# Mutating a minibinder against glucosamine-6-phosphate deaminase

The target was glucosamine-6-phosphate deaminase from Clostridia.

Target sequence: MRVIVANTYEEGARAAADIIEKLVRENPTCTLGLATGSSPVGMYKELARRCKEEGLDFSKVHSVNLDEYVGLEPTHPQSYRYFMDDNLFNHINIDKANTYVAKGVGDIEANLKEFNDILDKTDIDLQVLGVGPDGHLGFNEPGATLYEKAHKETLEDSTIDANTRFFESRDEVPKYAVTMGMGSIMKAKTLLMIINGNKQEAARKLLMEDKIDPMCPATFMRLHRDAVVVIEKKLADEIGYKG

Starting minibinder sequence: SSGMDPLDMFEELFEERVGREPTEEEIEEFFKEFRKQARRAGRIGNEYFLDEDDLRDFLEDVLEDWLKRR

The predicted pose of the binder on its target:
């Protein structure tokens, strides 16, 4: 596992973007596994800048997203399809027909089957990951066992509570999500995790403890043959990481 | 842990500034304004915030503005 300590959020975003750019230039038809959340946004903005200003070409790149909420139309501002369009896809020359985000509406069991069929036959060259404060990846929550394949997950009350005030009522907040499983994530040729914000416990367990713990799914990155972690220096210092 | 709830953050911030707990009516009025300002700022979901501190800073700004206009 390779660790890059970045002095600022923006330096980390550039370091992550360098890795993606190298892959895209060397393999223009690569498949990217993509994530939502605040951690990759800076990298997405930098990739968009490189596309527009430096000719980085996404026209033959494919993507598969990590997860999506159940119950939100793709046009809903809280949907992960909307997030990806707003933060990346509308700002680069990727063909949107080559972008896959699981559907959160309609027949969810059929949508999950489709998701798993895609994951089974697709070689993801690089999977972008954030991490929750508890170490979750996508909606693979801490637990005694972790799912191998894409599945429907029941959201924790704390997640629902955190989202409630962005909706008119708690009843409108998604109660489920569809997510890649841990096997799906680990199948990628490269894992690129970006850690920002107050993630001290997860980062300490991942970087400082010599353990693989299903109660912290991020620790499974330690088993991967080509894992890269980009961590902000403030957070690395807070956990005592020296390299 | 449960300190990540925007309602809990608002209640703490309101008590610090006003010296009492907010009423149910004040909670409803504040969060109507919060959603309006969040939409205007493009911060329309939890994933647009890096962490609790980022969300708390945003809530504090909205609270300052809301208290001035009341």
């Amino acid at each position: 596992m390779r660790v890059i300590v970045a002095n600022t959020y923006e330096e980390g975003a550039r370091a992550a973007a360098d890795i993606i750019e190298k892959l895209v230039r060397e393999n223009p038809t690569c498949t990217l596994g993509l994530a939502t959340g605040s951690s990759p946004v800076g990298m997405y903005k930098e990739l968009a800048r490189r596309c527009k200003e430096e000719g980085l070409d996404f026209s033959k790149v494919h993507s598969v997203n990590l997860d999506e909420y159940v119950g939100l139309e793709p046009t809903h501002p809280q949907s992960y399809r909307y997030f990806m369009d707003d933060n990346l896809f509308n700002h680069i020359n990727i063909d949107k027909a080559n972008t896959y985000v699981a559907k959160g509406v309609g027949d969810i069991e059929a949508n999950l089957k489709e998701f798993n069929d895609i994951l089974d036959k697709t070689d993801i060259d690089l999977q972008v990951l954030g991490v929750g404060p508890d170490g979750h990846l996508g909606f693979n929550e801490p637990g005694a066992t972790l799912y191998e394949k894409a599945h429907k997950e029941t959201l924790e009350d704390s997640t629902i509570d955190a989202n409630t005030r962005f909706f008119e009522s708690r009843d409108e907040v998604p109660k489920y999500a569809v997510t890649m499983g841990m096997g799906s994530i680990m199948k990628a040729k490269t894992l690129l995790m970006i850690i920002n914000g107050n993630k001290q416990e997860a980062a300490r367990k991942l970087l400082m403890e010599d353990k693989i713990d299903p109660m912290c799914p991020a620790t499974f990155m330690r088993l991967h043959r080509d894992a890269v972690v980009v961590i902000e220096k403030k957070l690395a210092d807070e956990i005592g990481y020296k390299g | 842990s449960s300190g990540m709830d925007p309602l809990d953050m608002f209640e703490e911030l309101f008590e610090e500034r006003v010296g009492r707990e907010p009423t149910e009516e004040e909670i409803e009025e504040f969060f109507k304004e919060f959603r309006k300002q969040a939409r205007r700022a493009g911060r329309i979901g939890n994933e647009y915030f890096l962490d609790e501190d980022d969300l708390r800073d945003f809530l504090e700004d909205v609270l300052e503005d809301w208290l001035k206009r009341r």

All structures and binding effects described here were predicted by computation, not measured.

## 1. E47P

E47P was predicted to be strongly deleterious relative to the starting design. In the binder's loop, E47 had made a backbone-to-backbone hydrogen bond with target S38 and rested against target F83. Proline lacks an amide hydrogen and restricts the backbone, which may have disrupted that pairing, but the variant could not be placed reliably on the target.

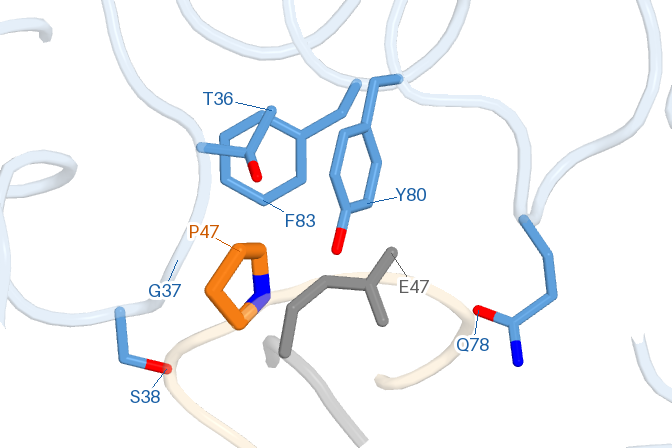
E47P laid onto the earlier pose, with the old side chain gray, the new one orange and target residues, including S38 and F83, blue. These views use one predicted model apiece and draw its polar contacts as dashes; some don't hold up in repeat predictions, and the text doesn't count them.

## 2. Y48K

Y48K scored below the starting design. Like the tyrosine, the loop lysine lay against target F83, and its backbone also hydrogen-bonded to target S38. A flexible, charged chain was probably a poorer partner for the phenylalanine than an aromatic ring.

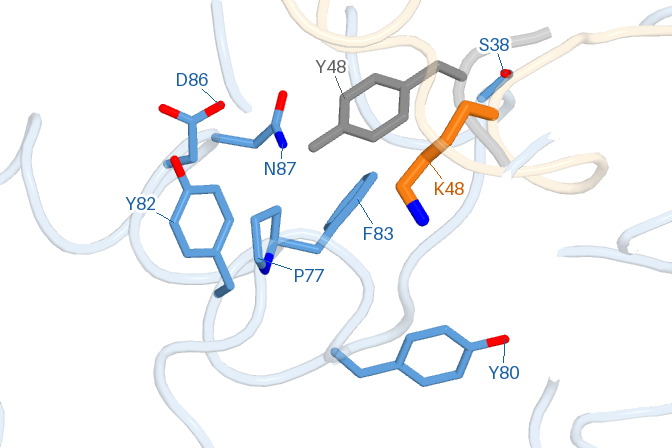
Y48K with target S38, F83, D86 and N87.

## 3. S1M and G45S

Together, S1M and G45S were predicted to be beneficial, and this variant became the current lead. At the binder's N-terminus, methionine grazed target P133, whereas serine had made no persistent contact. Loop residue 45 brushed target Q78 and F166 both before and after. Elsewhere, binder R35 gained a hydrogen bond to the backbone of target R165, and binder N46 settled against target F166. Neither mutation was tested alone, so the credit could not be divided.

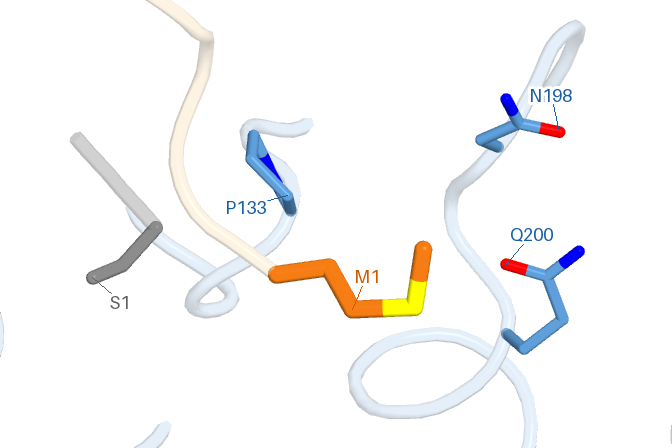
S1M with target P133, N198 and Q200, the old binder laid onto the new pose.

## 4. I44L and E47N

The variant combining I44L and E47N scored below the current lead. Both loop positions kept their backbone hydrogen bonds, but L44 lost isoleucine's contact with target P77. The shorter N47 met target G37 while giving up glutamate's hydrogen bond and packing with target Y80. Binder D51 and D53 also lost their hydrogen bonds to target N198. Either mutation could have been responsible.

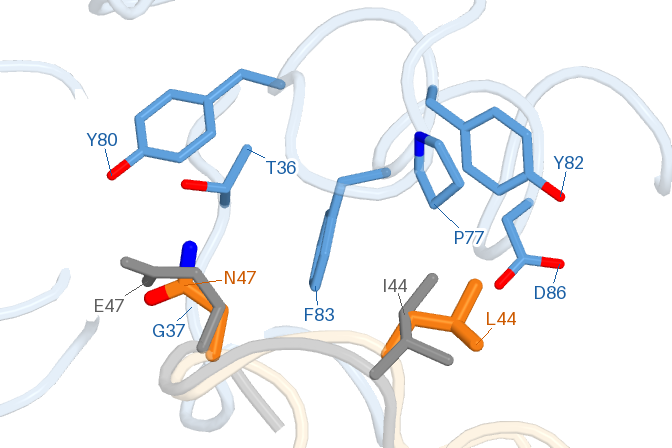
I44L and E47N with target G37, P77, Y80, Y82 and F83.

## 5. D54E

D54E, in the binder's third helix, was predicted to be deleterious. Neither acidic side chain held a lasting contact with the target, so the contacts did not explain the result.

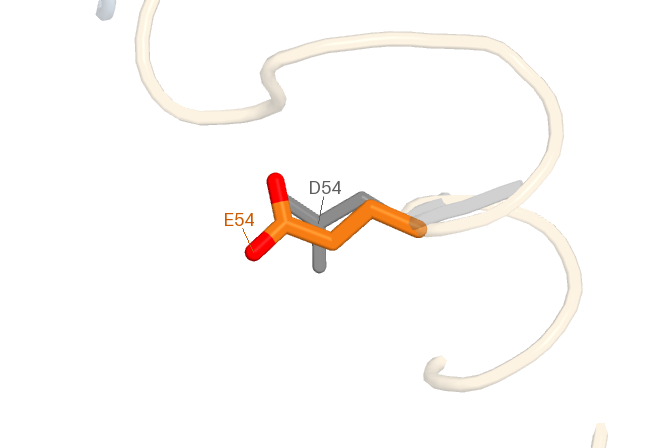
D54E, with no target residue near enough to draw.

## 6. I44H

With I44H, the binder scored below the current lead. Histidine preserved the packing against target P77 and Y82 and the backbone hydrogen bond to target Q78, and binder S45 gained packing against that glutamine. The cost may therefore have been chemical, with a polar imidazole suiting the proline and tyrosine rings less well than isoleucine.

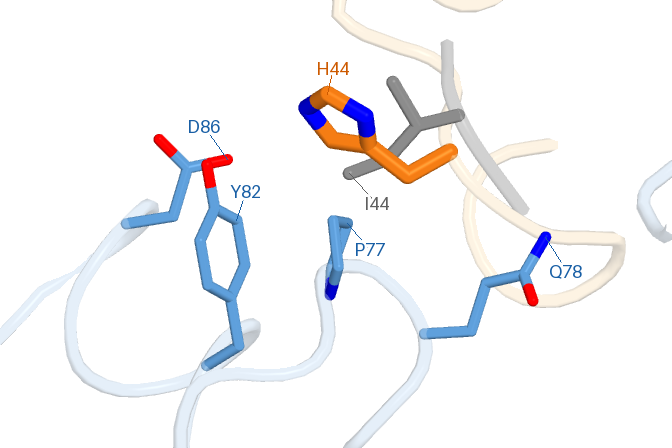
I44H with target P77, Q78, Y82 and D86.

## 7. F31L

The prediction for F31L was deleterious. From the binder's second helix, F31 had leaned on target R165, whereas leucine found no stable contact and the binder adopted a different pose. An aromatic face can lie along an arginine side chain, and this one may have helped orient the binder.

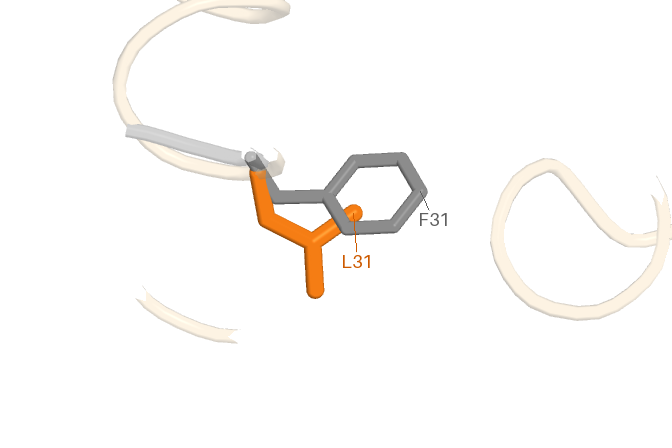
F31L, with the old binder laid onto the new pose and no target residue close enough to show.

## 8. L50K

L50K scored far below the current lead. The loop leucine had sat against target S38, but lysine made no consistent contact. Although the backbone of binder N46 gained a hydrogen bond to target N163, binder N46 and E47 lost their packing with target F166 and F83, respectively. Replacing a hydrophobic residue with a charged one apparently unsettled the wider loop.

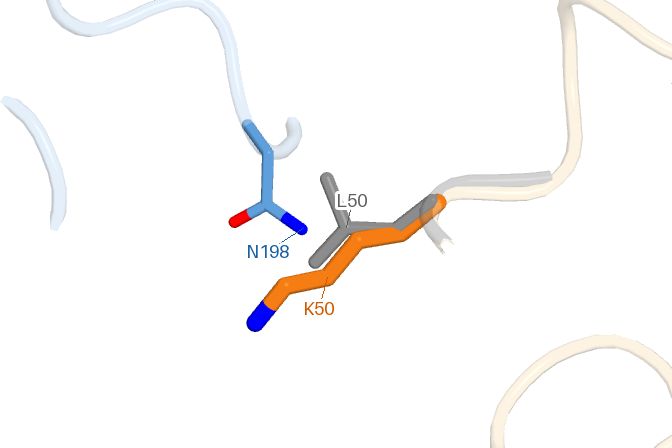
L50K with target N198, the old binder superposed on the new pose.

## 9. F31V

F31V was predicted to be strongly deleterious. As with leucine, the contact with target R165 disappeared and the pose changed. Valine is smaller still and less comfortable in a helix, which could account for the larger penalty.

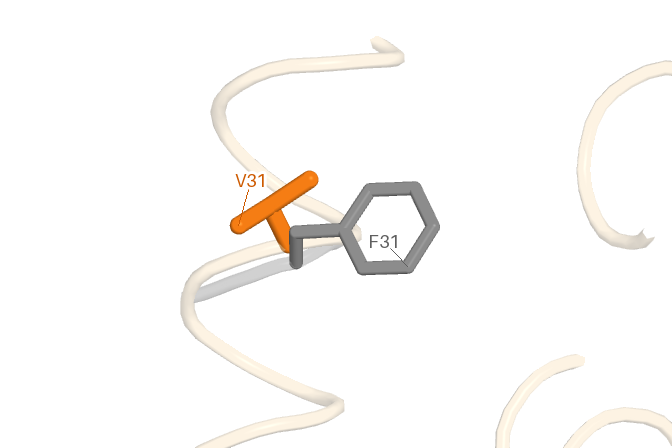
F31V, with the old binder overlaid on the new pose and no target residue within drawing range.

## 10. S45N

S45N scored below the current lead. Where serine had only skimmed target Q78 and F166, asparagine hydrogen-bonded to target Y69, and its loop neighbours gained contacts too. However, binder P6 came away from target A162, and binder I44 from target Y82. The lost nonpolar packing plausibly outweighed the gains.

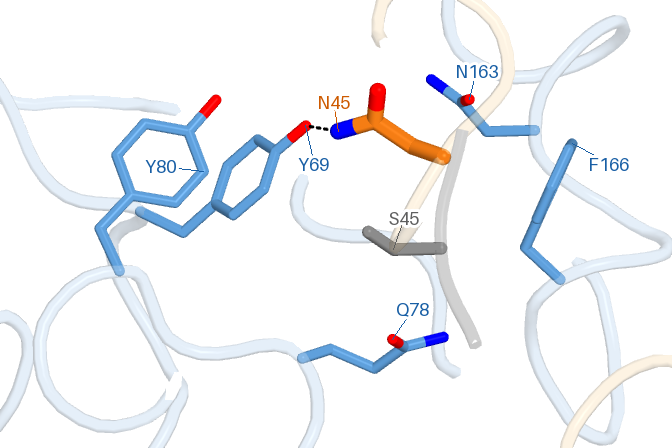
S45N with target Y69, Q78, N163 and F166.

## 11. D5N

D5N was predicted to be beneficial and joined S1M and G45S in the current lead. Just ahead of the binder's first helix, D5 had placed its negative charge against target D161. Asparagine kept that contact with a similar shape and no charge, so relief of repulsion was the likely reason. Binder N46 also gained packing with target A162, while binder L7 loosened from target R165.

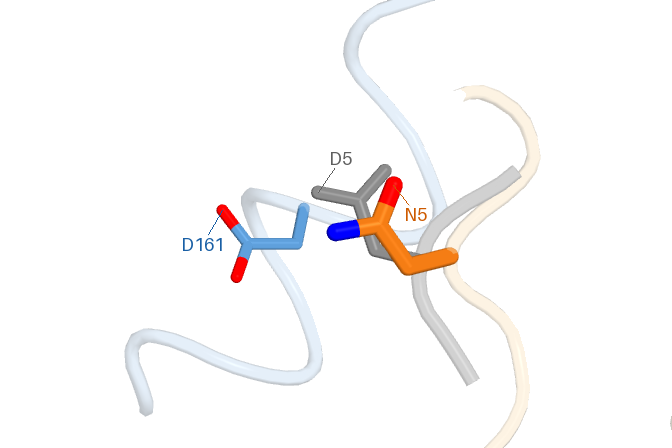
D5N beside target D161.

## 12. M1G

M1G scored far below the current lead. The terminal methionine had only brushed target S158, and glycine held no contact. Binder N5, E47 and Y48 lost interactions with target D161, F83 and D86, respectively, although others appeared, including a salt bridge from binder R35 to target E168. So light a contact hardly explained the penalty, which may have reflected these wider shifts.

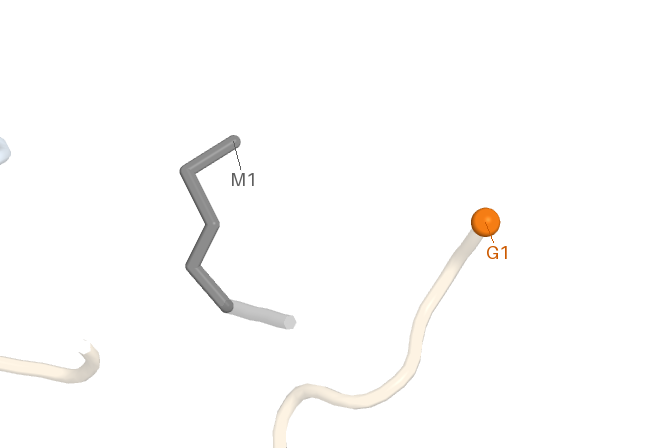
M1G, with the old binder laid onto the new pose and no target residue near enough to include.

## 13. I44N

For I44N, the prediction was strongly deleterious. The backbone hydrogen bond to target Q78 survived, but the packing against target P77 and Y82 did not. Together with the milder cost of histidine, which kept that packing, this suggested that the patch favored both bulk and hydrophobicity.

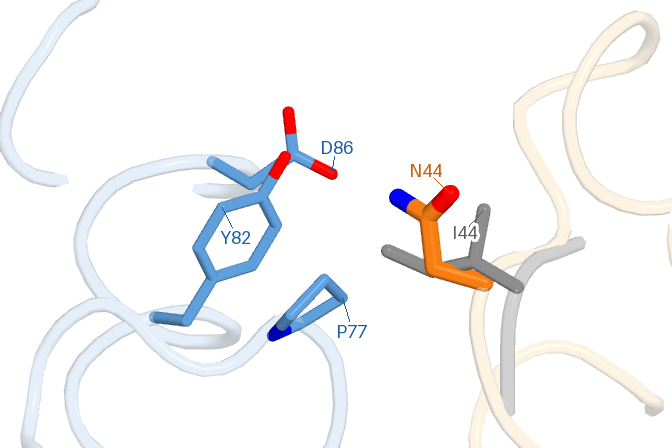
I44N with target P77, Y82 and D86.

## 14. L7I

L7I, in the binder's first helix, scored far below the current lead. Leucine's glancing contact with target R165 vanished. Binder R35 lost its hydrogen bond to that arginine's backbone and its contact with target F167, and binder I44 left target P77. New contacts from binder F34 and N46 evidently did not compensate. Branching nearer the backbone may have altered how the helices sat together.

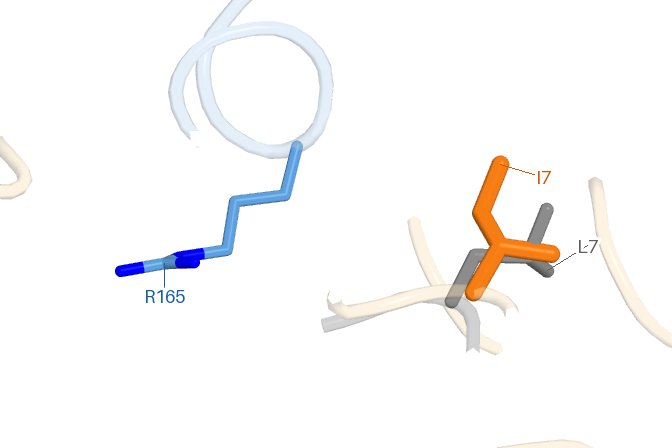
L7I near target R165.

## 15. N46P

N46P was predicted to be beneficial and was carried into the current lead. Proline retained asparagine's contacts with target A162 and F166 and added target N163. Binder M1, L7 and L50 also settled against target A162, R165 and Y9, respectively. The ring probably offered a nonpolar surface while holding the loop in a suitable shape.

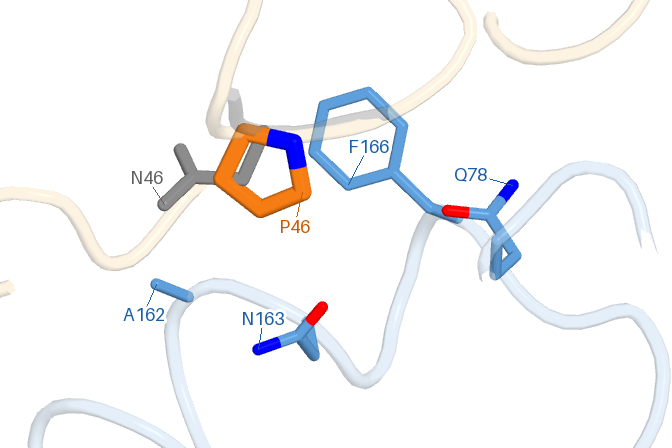
N46P with target Q78, A162, N163 and F166.

## 16. E28D

E28D was predicted to be neutral and was not kept. In the binder's second helix, glutamate had formed a salt bridge with target R165, which the shorter aspartate only just reached. That bridge therefore seemed to contribute little.

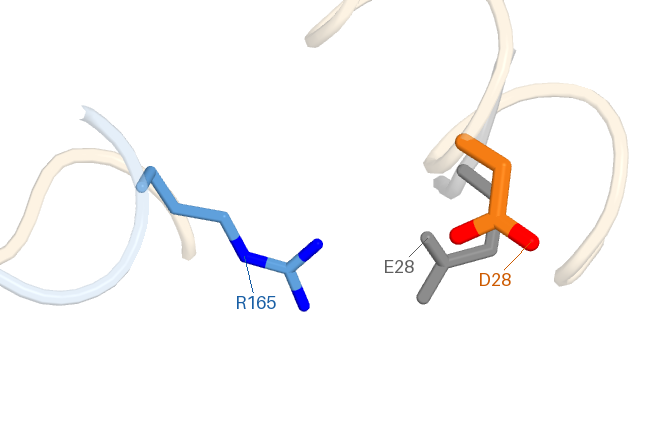
E28D beside target R165.

## The final design and what the target favored

The best design came from variant 15 and carried S1M, D5N, G45S and N46P. It scored far above the starting design, and its interface was predicted with confidence.

Final sequence: MSGMNPLDMFEELFEERVGREPTEEEIEEFFKEFRKQARRAGRISPEYFLDEDDLRDFLEDVLEDWLKRR

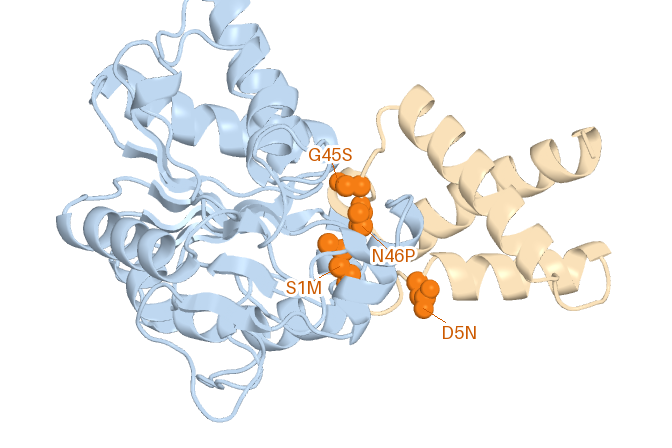
The whole final complex, with the target pale blue, the binder pale orange and the side chains that differ from the start as orange spheres.

The predictions favored a binder that surrounded target R165 and F166, using P6, L7, F31, F34, R35 and P46. Here they preferred an aromatic ring at binder position 31, leucine over isoleucine at 7 and proline over asparagine at 46. Nearby, a neutral amide at binder position 5 suited target D161 better than an acid, and methionine at 1 was much preferred to glycine.

The binder's loop carried much of the remaining interface, with backbone hydrogen bonds to target S38 and Q78, while binder D51, E52 and D53 hydrogen-bonded to target N198. The favored loop had hydrophobic I44 against target P77 and Y82, a small residue at 45, E47 reaching target Y80, aromatic Y48 against target F83 and hydrophobic L50 against target Y9.

The predictions argued against proline at binder position 47, polar residues at 44, lysine at 48 or 50 and smaller aliphatic residues at 31. Variants that gained a hydrogen bond or salt bridge while giving up the loop's nonpolar packing scored below the current lead.